Changing a nanobody against a KH domain protein, step by step

The target is a KH domain protein from Candidatus Micrarchaeota: MTEFVKIPIERIKVFVGKDGSTKKKLEKKCNVEFNIDSDGDVELIGDPADIFFARDIVKAIGRGFTPEEALRLLEHDYGLYIIPLKDYAHSEKAITRLKGRVIGEKGKIKYNIEEATDSLISIYGNTIAIIAKIDTMEYAKEAIGMLIDGARHTSVLGYLAKTKREIWEARLKGHN

The starting binder is a 112-residue nanobody: EVQLVESGGGLVQAGGSLRLSCVASGISYSLYAAAWYRQPPGNERDWVATILGDSTAYADSVKGRFTVSRDNAKNTLYLQMNSLEPEDTATYYCWDRASKIWGQGTLVTVSS

Predicted starting complex, target first:
Amino acid sequence: MTEFVKIPIERIKVFVGKDGSTKKKLEKKCNVEFNIDSDGDVELIGDPADIFFARDIVKAIGRGFTPEEALRLLEHDYGLYIIPLKDYAHSEKAITRLKGRVIGEKGKIKYNIEEATDSLISIYGNTIAIIAKIDTMEYAKEAIGMLIDGARHTSVLGYLAKTKREIWEARLKGHN
Amino acid sequence: EVQLVESGGGLVQAGGSLRLSCVASGISYSLYAAAWYRQPPGNERDWVATILGDSTAYADSVKGRFTVSRDNAKNTLYLQMNSLEPEDTATYYCWDRASKIWGQGTLVTVSS
Repeated sequence: MTEFVKIPIERIKVFVGKDGSTKKKLEKKCNVEFNIDSDGDVELIGDPADIFFARDIVKAIGRGFTPEEALRLLEHDYGLYIIPLKDYAHSEKAITRLKGRVIGEKGKIKYNIEEATDSLISIYGNTIAIIAKIDTMEYAKEAIGMLIDGARHTSVLGYLAKTKREIWEARLKGHN
Repeated sequence: EVQLVESGGGLVQAGGSLRLSCVASGISYSLYAAAWYRQPPGNERDWVATILGDSTAYADSVKGRFTVSRDNAKNTLYLQMNSLEPEDTATYYCWDRASKIWGQGTLVTVSS
């Protein structure tokens, strides 16, 4: 079976790696064959279930995650969510402003979200992408949504403090 | 350790329905990324359906008749099989991507 996923041309070198080493690693981990052309079209060849799972890894690399970060999607309960900023802002200036709000000074807001929700966030081009476990994905989405909607940083930090406590408590119950 | 146990198989007449269950035990995570396969008598194991979060995919031979779903609270994967045909006769297996473990299988026999 075969399917195609497109990534930005600028991400081809990240996907392939030195002497094709990254592509080979991804192929072994995903149990699929990747063929990528100079336009960033990635052909996935393999068992349908493996292709279905590998699509998100290719998309994540295309949205600015490192291959190591994207491989998290093969681990327990991890998923990918992509926020297209063009749904919320209609100019390059507005998009840049939204990206700046989510990053925060010296990356502090991005780090606070990642730390509180145990997630990975990539801000690349016109998207914000999240890799997170199923139990924390909605918290990360809400925090980013608050920033997009113009909430004050103090309100977002308060939400994150509460969220970190709730996640910790929930995980203690599940582990005894 | 990690175990997947399928159930709900049995004998059913053509046109009938069955719901298969796959219960995961010994895991600290959900069946977020999982699949159903089937092995017809004397044949190789074939892919049936895949679930990844809220996304699903199906083999052409079962599209519109089968539905995969998941109950995270019960660590259970379901396969709802409607409009069953004799060609659907097989041992059905669930597979968990995270652990790479297969269940032991549940036999479905569809009589004409």

Residues are numbered sequentially along each chain, not by an antibody scheme. All structures and binding outcomes here are predictions, with no experiment behind them.

The site on the target includes a helical stretch carrying P48, A49, D50, F52, F53 and D56. Nearby, L73 and L74 lead through a loop bearing H76 and D77 into a strand at Y78 and G79, and another loop supplies I134. The nanobody meets this surface with its three binding loops, CDR1 to CDR3, and framework residues Y37 and W47. Each step alters the running best, initially the starting design.

Step 1 is A57->Y in CDR2, where alanine rests against target F52. Relative to the running best, the swap is predicted to disfavor complex formation, and it is dropped. The variant has no reliable placement on the target; perhaps a ring is too bulky where a methyl group fits.

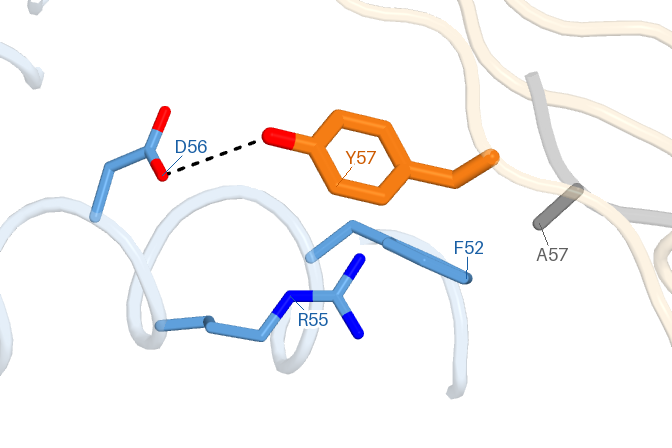
A57->Y near target F52, R55 and D56, with the old side chain gray, the new one orange and target residues blue. Throughout, dashed lines are the polar contacts of just the one model drawn; the description keeps to bonds found in a majority of the models.

Step 2 is Y29->F + S30->T + T50->V. In CDR1, Y29 touches target H76 and D77, and S30 hydrogen-bonds to D77; in CDR2, T50 touches target F52 and F53. The predicted consequence for complex formation is a large gain, and all three swaps carry forward. Binder F29 retains only target H76, T30 keeps the hydrogen bonds and adds target I134, and V50 adds target A49. Each swap makes the side chain more hydrophobic, which plausibly improves packing, but this step cannot divide the credit.

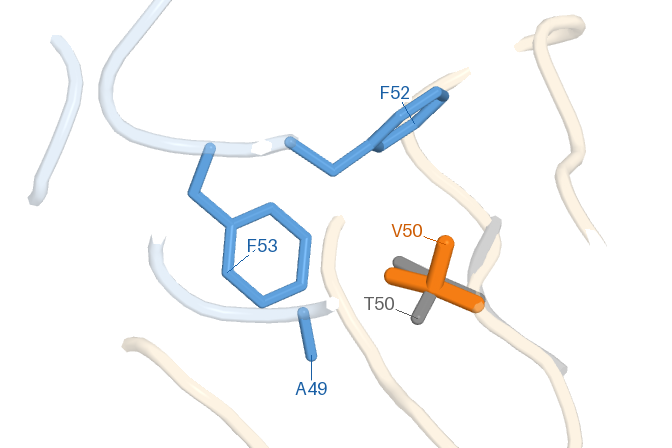
T50->V beside target A49, F52 and F53.

Step 3 is R97->V + A98->W + S99->L in CDR3. R97 lies against target F53 and L74 and hydrogen-bonds to the L73 backbone, while A98 touches target H76 and S99 grazes it. Next to the running best, this variant is expected to bind far worse, and it is discarded. No dependable bound structure emerges, so lost arginine contacts and added bulk both remain possible causes.

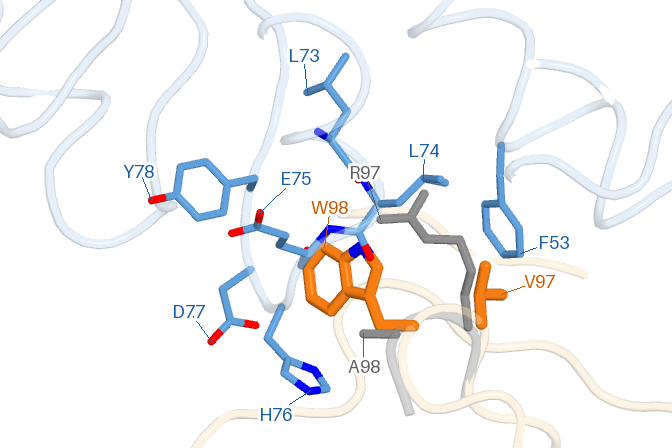
A98->W and R97->V, laid onto the earlier design's pose, near target F53, L74 and H76.

Step 4 is Y32->F + A34->S + S99->F. In CDR1, Y32 contacts target D77, G79 and I134, and A34 brushes target F53; S99 still grazes target H76. The thing to know about this trio is that it greatly weakens the predicted interaction, so it is not kept. The variant's position is uncertain. The tyrosine hydroxyl may matter, but its removal is not tested alone.

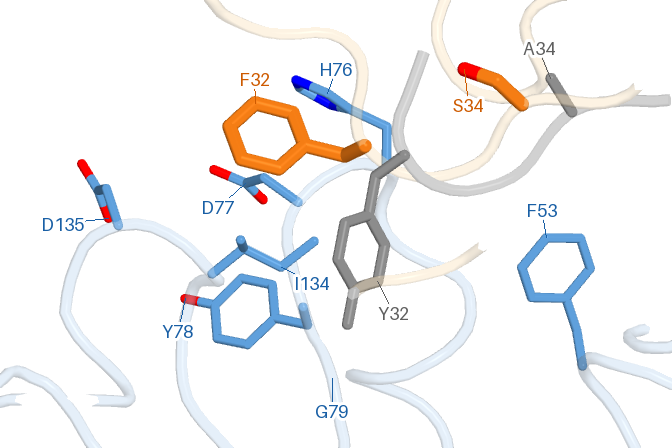
Y32->F and A34->S with target F53, D77, G79 and I134.

Step 5 is W95->F in CDR3, where tryptophan leans on target F53. In the model, the swap seems to favor complex formation, and it joins the running best. Binder F95 makes no consistent target contact, so the contacts do not explain the gain. A smaller ring might let its neighbors settle more comfortably.

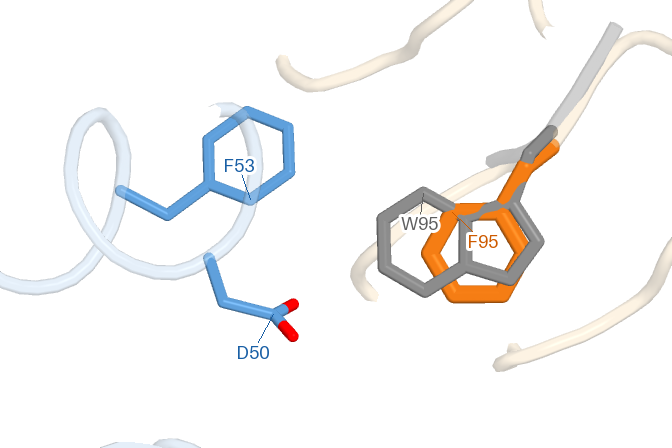
W95->F near target D50 and F53.

Step 6 is F29->R, replacing the CDR1 ring that lies against target H76. The computed result is a loss in binding, and F29 stays. The arginine reaches both H76 and D77 on the target but shows no salt bridge. Confining a flexible, charged side chain may cost more than the added contact returns.

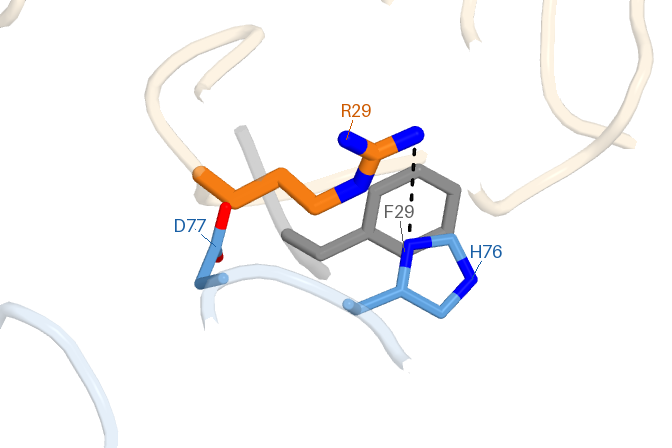
F29->R beside target H76 and D77.

Step 7 is A33->R in CDR1, where alanine touches only target F53. Next to the running best, the variant is predicted to bind better, and it takes over. Binder R33 lies along target F53 and L73, forms a salt bridge with D56, and hydrogen-bonds to the backbones of L73 and Y78. Binder R97 meanwhile moves its hydrogen bond from the backbone of target L73 to that of target K29. Arginine probably suits this spot because its long stem passes hydrophobic residues while its charged tip finds several oxygen partners.

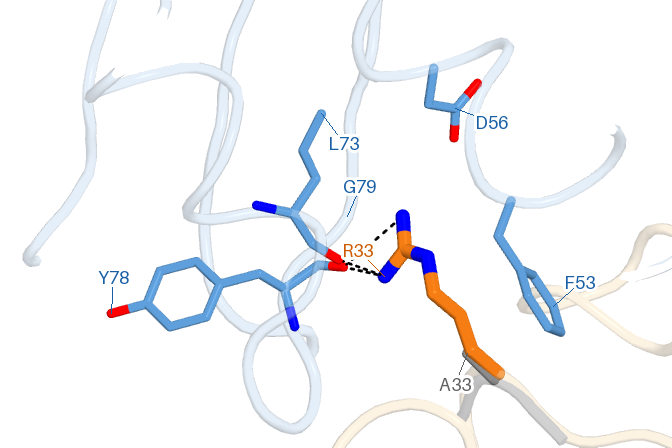
A33->R among target F53, D56, L73 and Y78.

Step 8 is T30->K + Y32->K + R97->I. Binder T30 and Y32 engage the target around D77 and I134, and R97 contacts target K29, F53 and L74. Together these swaps sharply weaken the modelled interaction, and none is kept. The variant cannot be placed with confidence. Three established contact positions change at once, so no single one can be blamed.

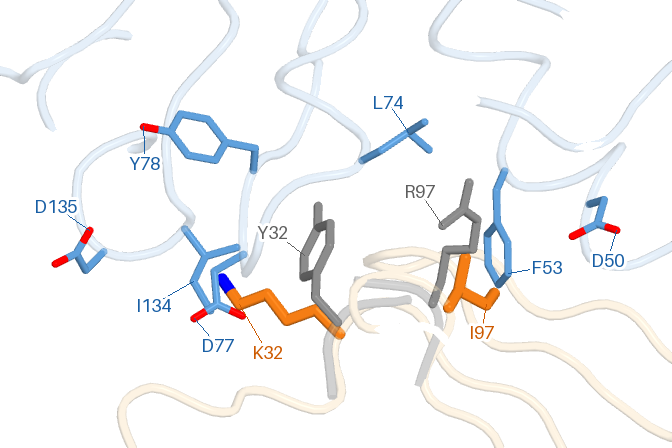
Y32->K and R97->I, laid onto the earlier design's pose, near target F53, L74, D77 and I134.

Step 9 is R97->V alone, replacing the arginine that bonds to the target's K29 backbone and rests on its F53 and L74. Relative to the running best, this is predicted to strongly disfavor complex formation, so R97 remains. No trustworthy bound arrangement results. Valine probably lacks the reach and side-chain hydrogen bonding needed here, and losing R97 may also contribute to steps 3 and 8.

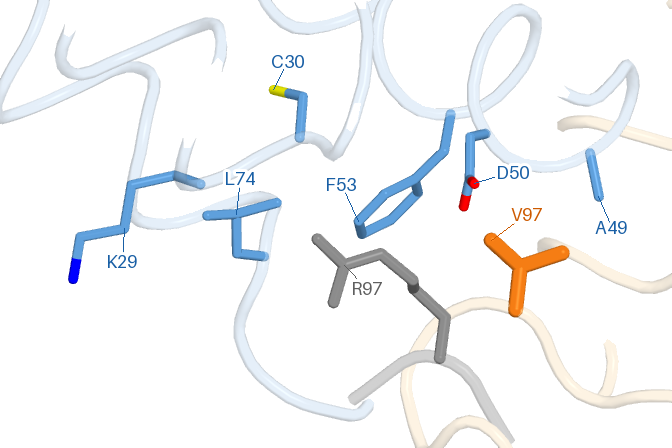
R97->V with target K29, D50, F53 and L74.

Step 10 is L52->Y in CDR2, where leucine sits against target F52 and F53. The consequence is a large loss in predicted binding, and leucine stays. The tyrosine keeps both contacts and hydrogen-bonds to target D56, but binder R33 loses its salt bridge to that residue while gaining a bond to the target's E75 backbone. Packing also disappears between binder T30 and target D77, and between binder R97 and target L74. Tyrosine may compete with R33 for the aspartate, a reason to check a swap's neighbors as well as its own contacts.

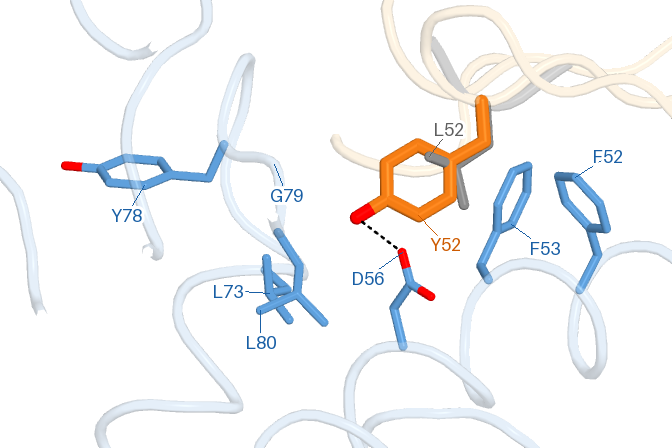
L52->Y near target F52, F53 and D56.

Step 11 is T30->I. Threonine makes backbone and side-chain hydrogen bonds with target D77 and nestles against D77 and I134. The variant is expected to bind about as well as the running best, which keeps T30. Isoleucine retains the backbone bond and the I134 contact, though the side-chain bond goes and neither it nor binder Y32 packs against D77. The hydroxyl thus appears dispensable when a branched side chain fills the space.

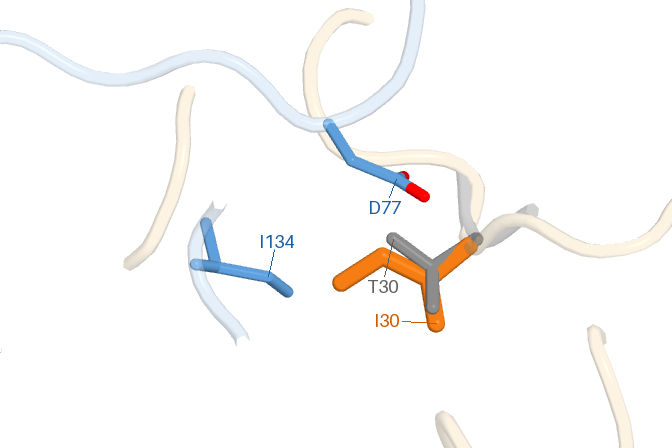
T30->I beside target D77 and I134.

Step 12 is I51->L, at a CDR2 residue that only skims target F52 and F53. The swap greatly weakens the predicted interaction and is set aside. The model finds no convincing way to seat the variant, and direct contacts do not explain why. Isoleucine may support the loop shape that presents binder V50 and L52.

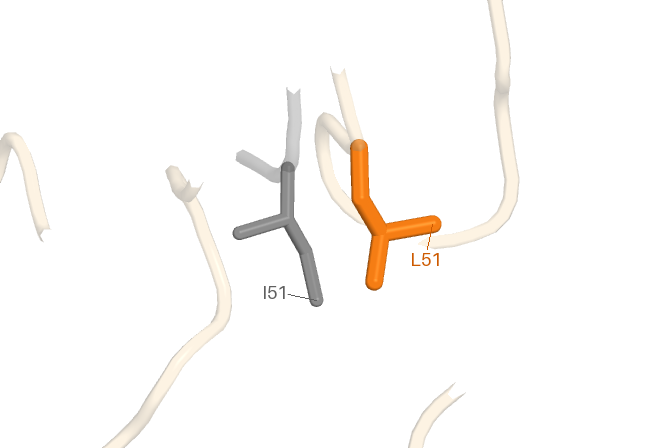
I51->L, with no target residue close enough to be drawn.

Step 13 is T30->S, returning to the starting residue where threonine bonds to target D77 and touches I134. Relative to the running best, the swap seems to strongly disfavor the modelled complex, so T30 stays. Serine holds only the backbone bond to D77. Since isoleucine is tolerated, the likely need is a branched side chain reaching target I134, which suggests that S30->T contributes to the gain in step 2.

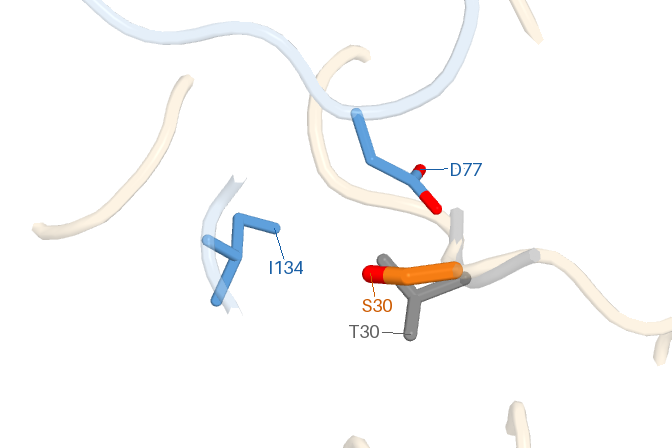
T30->S beside target D77 and I134.

Step 14 is Y32->F + R33->Q + S99->L. Binder Y32 covers target D77 to G79 and I134, R33 makes its salt bridge and bonds to the target backbone, and S99 lightly meets target H76. The computed effect on complex formation is a large loss, and the swaps are dropped. Binder F32 scarcely reaches the target, and Q33 keeps target F53 and the L73 bond but loses D56 and Y78. Binder T30 also releases target D77, although R97 gains a salt bridge with target D50. The CDR1 grip appears to loosen, with no one swap isolated as the cause.

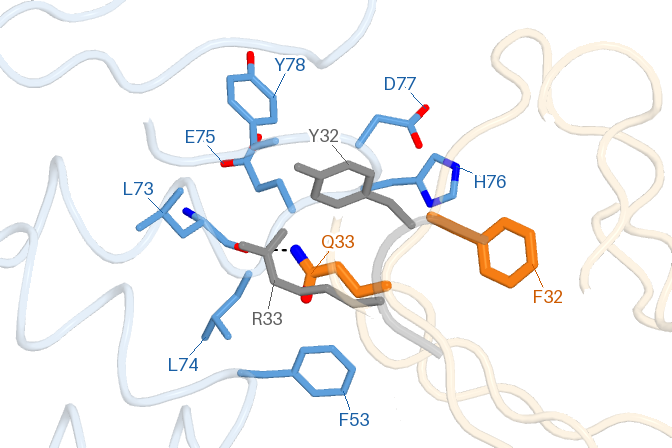
R33->Q and Y32->F near target F53, L73, H76, D77 and Y78.

Step 15 is L52->P, again replacing the leucine against target F52 and F53. Next to the running best, this variant is predicted to bind far worse, and it is rejected. Its binding geometry is unresolved. Proline restricts the backbone and lacks an amide hydrogen, so it may distort CDR2.

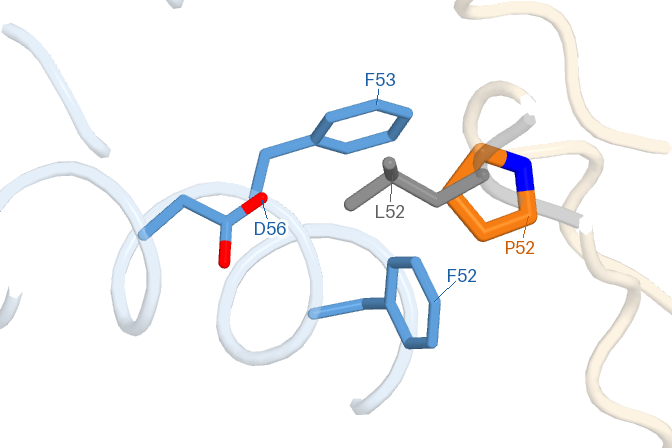
L52->P near target F52, F53 and D56.

Step 16 is A35->F in CDR1, where alanine makes only glancing contact with target A49. The swap severely weakens the expected interaction, and A35 is retained. No credible complex emerges, possibly because there is no room for a ring here.

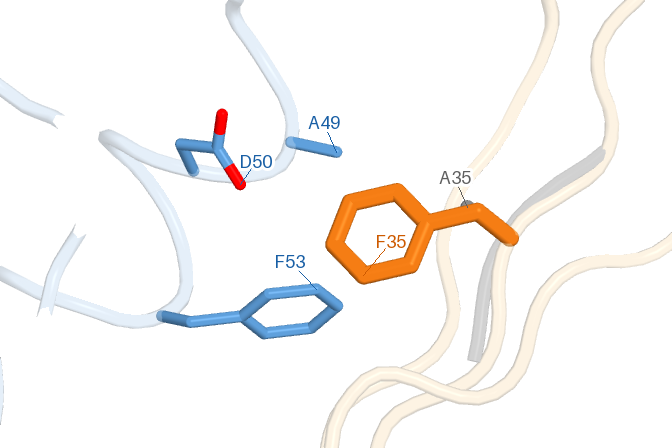
A35->F, laid onto the earlier design's pose, near target A49, D50 and F53.

The overall best is the design from step 7, carrying Y29->F + S30->T + A33->R + T50->V + W95->F. Its interface is confidently modelled, and it is predicted to bind far better than the start.

Its sequence is: EVQLVESGGGLVQAGGSLRLSCVASGISFTLYRAAWYRQPPGNERDWVAVILGDSTAYADSVKGRFTVSRDNAKNTLYLQMNSLEPEDTATYYCFDRASKIWGQGTLVTVSS

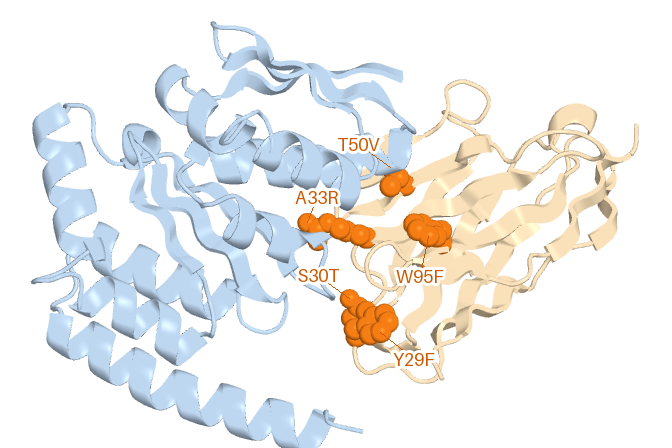
The whole final complex, with the target pale blue, the binder pale orange and side chains that differ from the start as orange spheres.

The predictions favor a binder that covers target F52 and F53 with modest hydrophobic side chains, as V50, L52 and A57 do, and uses arginines to reach polar partners: R33 for target D56 and nearby backbone, and R97 for the backbone of target K29. Toward target H76, D77 and I134, they favor phenylalanine over arginine at binder position 29 and a branched threonine or isoleucine at 30. Binder Y32 is worth keeping, though it is never changed alone, while Y37 and W47 supply untested framework contacts. At binder position 95, phenylalanine is preferred to tryptophan.

On the binder, the predictions argue against aromatic bulk at 35 or 57, tyrosine or proline at 52, serine at 30, valine at 97, and even the mild change to leucine at 51. A new polar contact looks most promising when it leaves the existing salt bridge and surrounding packing intact.